A phenylalanine set among glutamines, leucines and acidic residues marked the site studied on the target, the DNA repair enzyme uracil DNA glycosylase. A 67-residue minibinder faced this site with two helices, and each round compared a variant with the working design, the best obtained up to that point. All structures and binding effects were computed estimates, which only experiments could confirm.

Target sequence: MTLIDEIMAAPENKEFTAKNWKPVFFTPETAKIVIIGQAPSKRVQDTGLMWNDASGDRLRQWLGVDRSEFYDSGDFANIPMDFYYPGKGKSGDLPPRKNIAQKWHPQLLETMPKRQLIILVGNYAQRYYLNLPSKVKLTNVVQSFDQYLPEYFPLVHPSPRNNIWLRKNPWFEQDVVPALQELVRQIIA

Starting binder sequence: SDGLSDEERRERRARLKFLFRILIRMMRRDKERGNPELFRRRYGVVQEKLTSVLDEADFRVLEEVVR

A model of the two together, with the target as the first chain:
């Protein structure tokens, strides 16, 4: 019984399994870097490939890796906070379901004994893994990324929707991204 | 005592030394940009997490940046 089979059989996922949807994640045993994302978009759910979109293009640019390195090297794992497309809300996709990461992430992380870094992409990943108070400003978390090293690297979501934030916070691409690229290169070399 | 193999211990030490280099660069940029609060926070990280892996050359670099 694989972890994929266990996730699909879980009562909370019966609706998705009935639709013949597969949980979307990738956890090669060789992974040195684990990327925690939010939840699959509809496109990601349909294709089964995490980060196969404009956000993924920017993420790979920020990591300093190409698609082959990202998907095929075995150095990167991708685990979302929720494995399934959550559906549409009034102004975008619904948030990931609560408690999915708590139930499944420890088991997935145990399968990757060589991991050296967990990259936390966006609000939900950061609040869960860093146990952040609800009132903390995420800009401050990302600006102080060094406080969470060597275990974690908090990263803003690479969505084009964050372009205004990126323009208002030039220190991110000037300072944080180069630090991330150097750390990634050191780990996967 | 820490339960790590010799190889795991060397890898952890290398990562912490690399973190030190990143922090030094960031602290220099904090000075250039007039961000003393960020500078102090990063210096605190060095003191709290990294002191045990720094050699004499590392301490000289740290002293230079702090001046």

## Round 1: Position 45

Against the working design, p.Val45Trp lost heavily on predicted binding. Val45, in binder helix 2, had rested against target Gln147, whereas the variant could not be placed reliably on the target. The indole ring was probably too bulky for this position, and valine was kept.

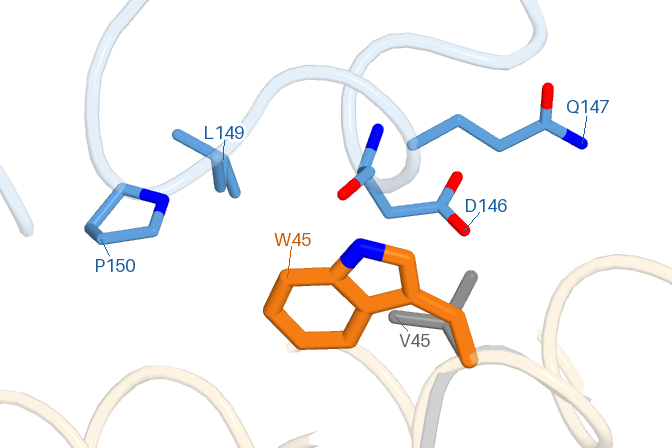
The p.Val45Trp substitution, with the old side chain in gray, the new one in orange, and target Asp146, Gln147, Leu149 and Pro150 in blue. Dashes in these pictures mark polar contacts in a single prediction; the description keeps to bonds found in a majority of the models.

## Round 2: Position 29

After p.Arg29Val, computed affinity held about level. Arg29, in binder helix 1, had formed a salt bridge with target Asp175 and a hydrogen bond to the Gln174 backbone, while valine only grazed Asp175. Those polar contacts thus appeared dispensable, but without a gain the substitution was not adopted.

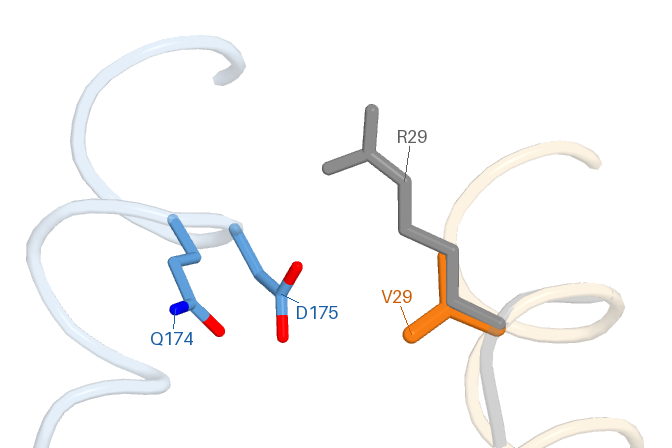
Binder p.Arg29Val beside target Gln174 and Asp175.

## Round 3: Positions 25 and 26

The verdict on p.Arg25Phe + p.Met26Ala was much worse predicted binding. In helix 1, Arg25 had paired with target Glu182, and Met26 had lain against Phe145 and Asp175. The variant had no dependable binding mode and was dropped. Lost charge pairing, lost packing or the added ring could each have contributed.

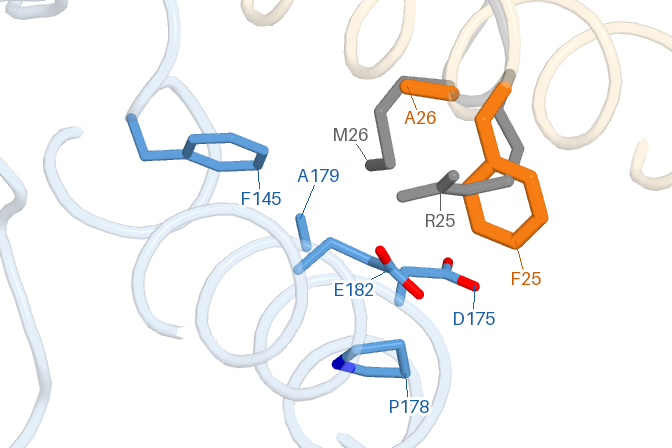
Binder p.Arg25Phe + p.Met26Ala near target Phe145, Asp175 and Glu182.

## Round 4: Position 18

With p.Phe18Tyr, modelled affinity was diminished relative to the working design. Phe18, in helix 1, had contacted target Glu182, Leu183 and Gln186, of which tyrosine retained only Gln186. The added hydroxyl may have been hard to accommodate near the nonpolar Leu183, displacing the ring. Phenylalanine stayed.

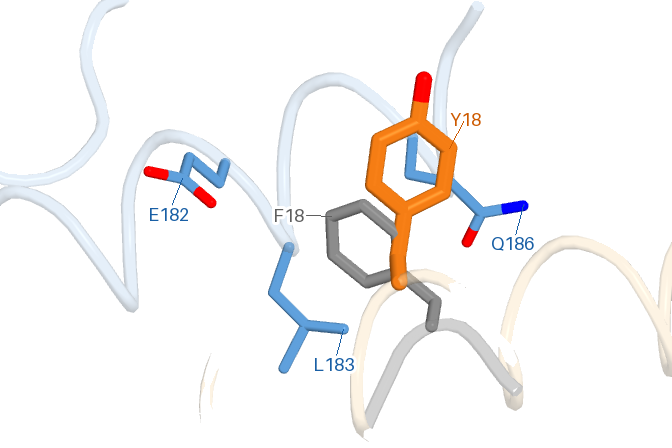
Binder p.Phe18Tyr with target Glu182, Leu183 and Gln186.

## Round 5: Position 33

The grip of the p.Arg33Val variant on the target was predicted to loosen. Arg33, in helix 1, had formed a salt bridge with target Asp175; valine made no lasting contact, and binder Arg29 also lost its bond to the target Gln174 backbone. Since that bond had seemed expendable in round 2, the missing salt bridge was the likelier cause. Arginine was retained.

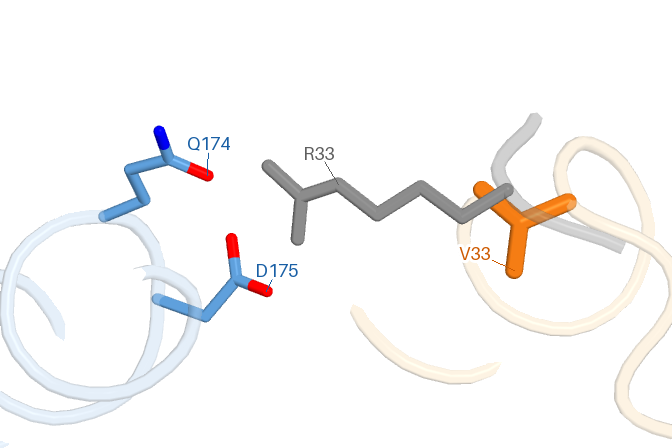
Binder p.Arg33Val near target Gln174 and Asp175.

## Round 6: Positions 25 and 29

Within the binder, p.Arg25Leu + p.Arg29Glu sharply decreased the expected affinity. The arginines had paired with target Glu182 and Asp175, respectively, and no trustworthy complex emerged without them. Removing both positive charges while placing a carboxylate near Asp175 plausibly caused repulsion, although the two substitutions' effects were not separated. Both were discarded.

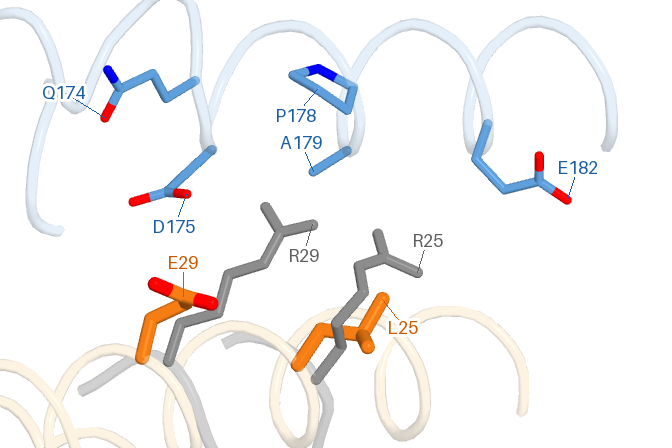
Binder p.Arg25Leu + p.Arg29Glu with target Gln174, Asp175 and Glu182.

## Round 7: Position 22

Compared with the working design, p.Ile22Ser lost on predicted binding. Ile22, in helix 1, had made hydrophobic contact with target Leu183, but the serine variant's placement was uncertain. A small polar side chain was presumably a poor partner for leucine, and isoleucine remained.

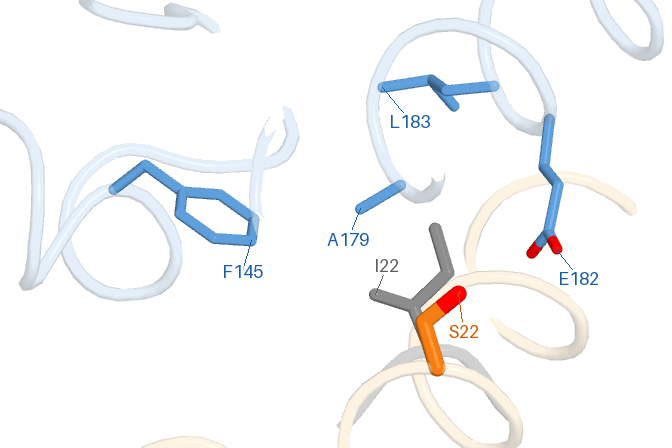
Binder p.Ile22Ser among target Phe145, Ala179, Glu182 and Leu183.

## Round 8: Position 26

As a result of p.Met26Ser, computed affinity decreased. Methionine had reached target Phe145 and Asp175, whereas serine left the binding mode unresolved. This suggested that the target's aromatic ring needed a sizeable nonpolar neighbour, and the starting sequence remained the working design.

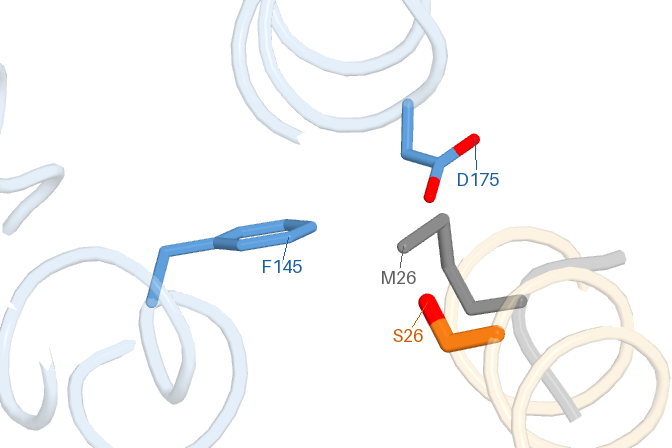
Binder p.Met26Ser opposite target Phe145 and Asp175.

## Round 9: Position 19

For p.Leu19Ile, the verdict was greatly improved predicted binding. Leu19, in helix 1, had touched target Leu149, and isoleucine engaged Pro150 as well. Branching closer to the backbone apparently suited this hydrophobic loop, even though binder Met26 lost contact with target Asp175 and binder Arg29 lost its bond to the Gln174 backbone. The variant became the working design.

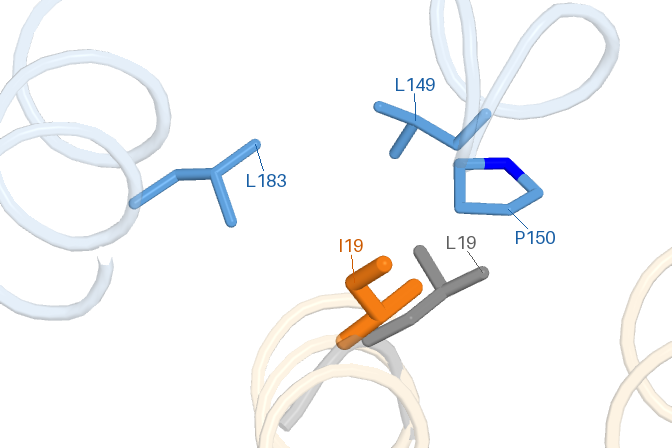
Binder p.Leu19Ile with target Leu149, Pro150 and Leu183.

## Round 10: Position 41

With p.Arg41Gln, modelled affinity improved over the working design. Arg41, in helix 2, had merely leaned on target Gln147. Glutamine sat against Ser144 and Gln147 and hydrogen-bonded to both and to Asp146, probably because its shorter side chain ends in an amide that can both donate and accept. Binder Ile22 also gained contact with target Ala179, and binder Met26 regained Asp175. The substitution was carried forward.

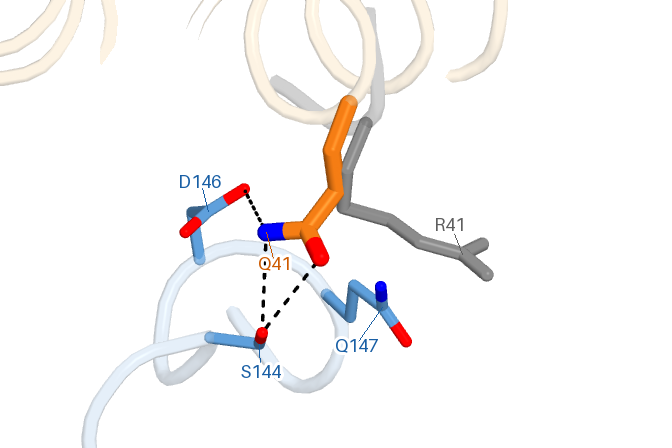
Binder p.Arg41Gln beside target Ser144, Asp146 and Gln147.

## Round 11: Position 26

The p.Met26Leu variant was predicted to grip the target more tightly. Leucine met target Phe145 and Asp175 just as methionine had, so the contacts did not explain the gain. It may have supplied the nonpolar bulk that serine lacked, with less flexibility than methionine. Leu26 joined the working design.

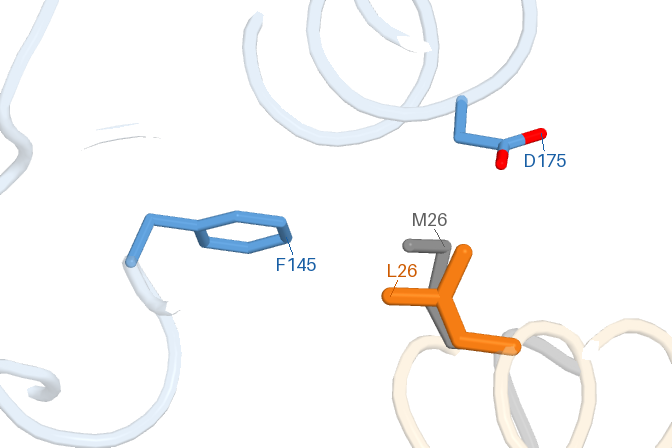
Binder p.Met26Leu next to target Phe145 and Asp175.

## Round 12: Position 45

The p.Val45Ser substitution did not appreciably alter the binder's expected affinity. Valine by then contacted target Asp146 and Gln147. Serine gave up Gln147 but stayed against Asp146 and hydrogen-bonded to it, while binder Arg42 gained a bond to the target Gln143 backbone. Polar gains may have offset lost packing, and the contrast with tryptophan suggested that size mattered more than polarity. Valine was kept.

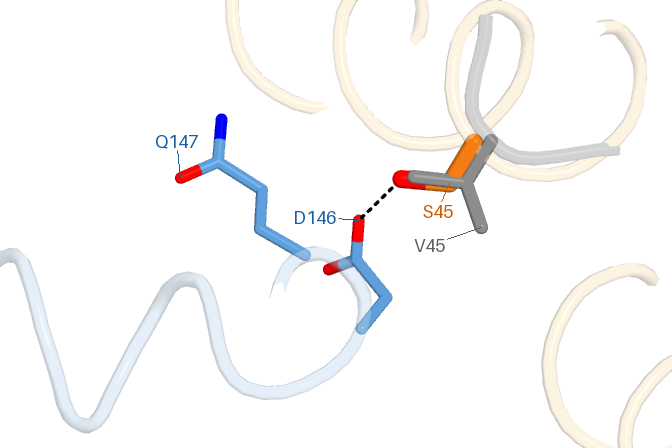
Binder p.Val45Ser with target Asp146 and Gln147.

## Round 13: Positions 15 and 18

Against the working design, p.Arg15Leu + p.Phe18Val won on predicted binding. Arg15, in helix 1, had hydrogen-bonded to target Gln116 and lain against it, Leu183 and Ile187; leucine kept only Ile187. Val18 retained target Glu182 and Gln186 but released Leu183, while binder Ile22 gained contact with Glu182 and Leu183. The smaller side chains may have let the helix settle more snugly, though neither could be credited alone. Both were adopted.

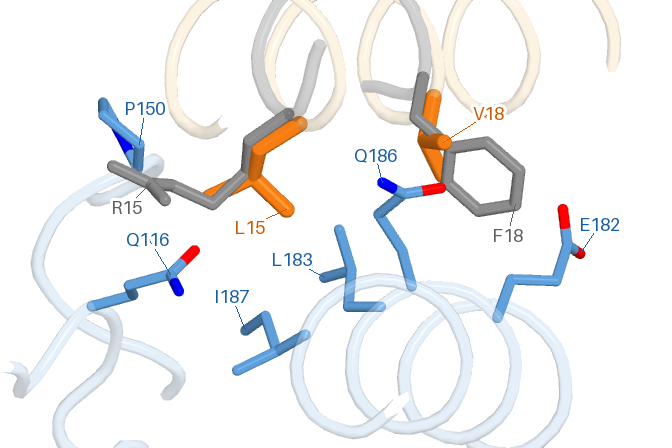
Binder p.Arg15Leu + p.Phe18Val among target Gln116, Glu182, Leu183, Gln186 and Ile187.

## Round 14: Positions 23 and 25

Following p.Leu23Val + p.Arg25Met, computed affinity roughly held. At position 23 in helix 1, valine scarcely reached target Asp146, where leucine had rested, and Met25 traded the Glu182 salt bridge for contact with Asp175. Nearby, binder Ile22 shifted from target Glu182 to Phe145, binder Leu26 shifted from Asp175 to Asp146, and binder Arg29 settled against Asp175 while losing its Gln174 backbone bond. These changes seemed to cancel, and the pair was not taken up.

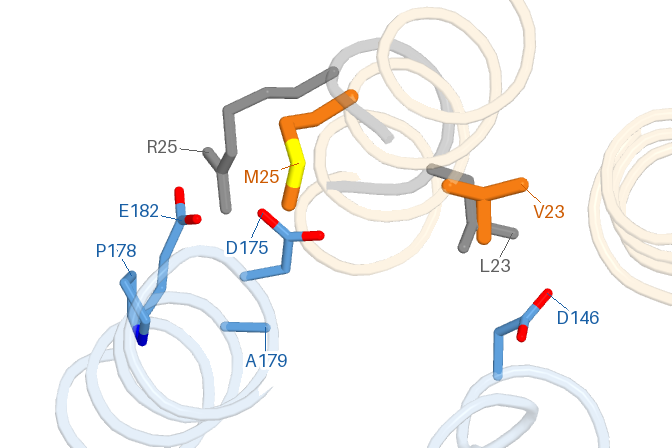
Binder p.Leu23Val + p.Arg25Met near target Asp146, Asp175 and Glu182.

## Round 15: Position 12

The verdict on p.Arg12Phe was essentially steady predicted binding. Arg12, in helix 1, had only brushed target Pro150; phenylalanine lay against it, and binder Leu15 gained contact with target Gln186. Aromatic rings often pair well with proline, but the added contacts brought no evident benefit here, and arginine stayed.

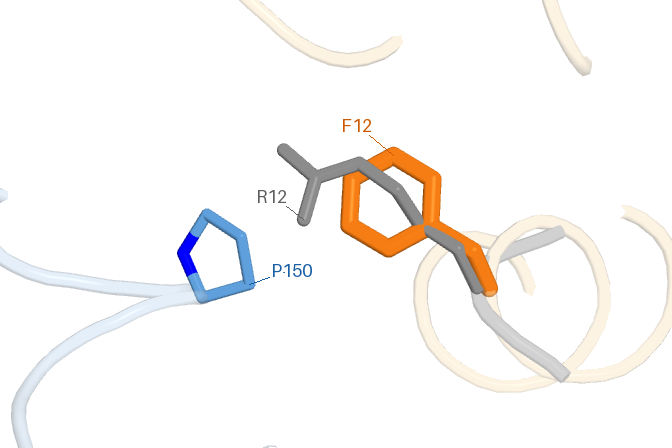
Binder p.Arg12Phe beside target Pro150.

## Round 16: Positions 12 and 42

With p.Arg12Val + p.Arg42Asn, modelled affinity fell far below that of the working design. Arg12 had been marginal to target Pro150, whereas Arg42, in helix 2, had lain against Asp146 and formed a salt bridge with it. The variant gave no reliable complex and was rejected. Loss of that bridge was the more plausible cause, given the tolerance at position 12 in round 15, but neither substitution was tested alone.

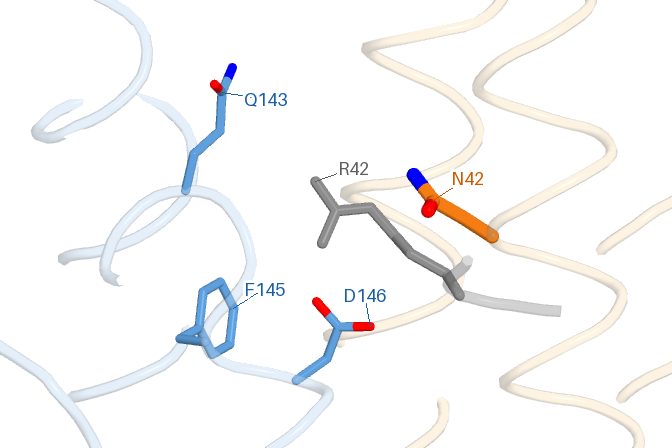
Binder p.Arg42Asn, with the variant superimposed on the earlier design's pose, near target Gln143, Phe145 and Asp146.

## Final design and site preferences

The best design overall carried p.Arg15Leu + p.Phe18Val + p.Leu19Ile + p.Met26Leu + p.Arg41Gln. It was predicted to bind far better than the starting design, and its interface was modelled with confidence.

Final binder sequence: SDGLSDEERRERRALLKVIFRILIRLMRRDKERGNPELFRQRYGVVQEKLTSVLDEADFRVLEEVVR

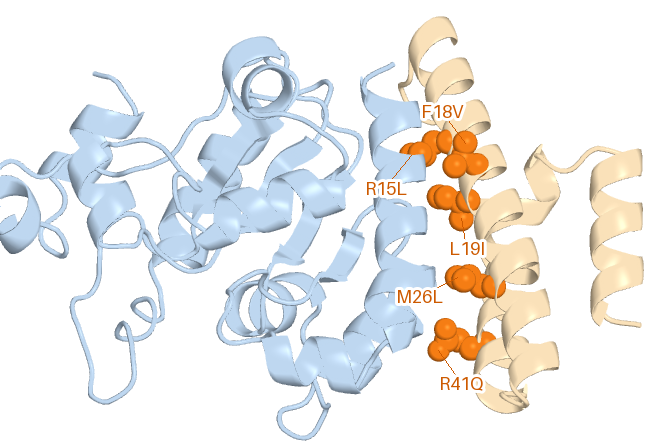
The whole final complex, with the target in pale blue, the binder in pale orange and the side chains that differ from the start as orange spheres.

The predictions favored a mid-sized aliphatic face on binder helix 1: Ile19 against target Leu149, Pro150 and Leu183, Ile22 against Ala179, Glu182 and Leu183, and Leu26 against Phe145, with Leu15 and Val18 preferred as a pair. Around this face they favored polar partners, namely binder Gln41 for target Ser144, Asp146 and Gln147, Arg33 for Asp175, and probably Arg42 for Asp146. Binder position 45 accepted a small side chain of either polarity, while positions 12, 23, 25 and 29 tolerated some change.

They disfavored serine at binder position 22 or 26, tyrosine at 18, tryptophan at 45 and valine in place of Arg33. The paired substitutions that fared worst each removed an arginine facing a target carboxylate, which argued for keeping positive charge around the hydrophobic face and against adding an acidic residue near target Asp175.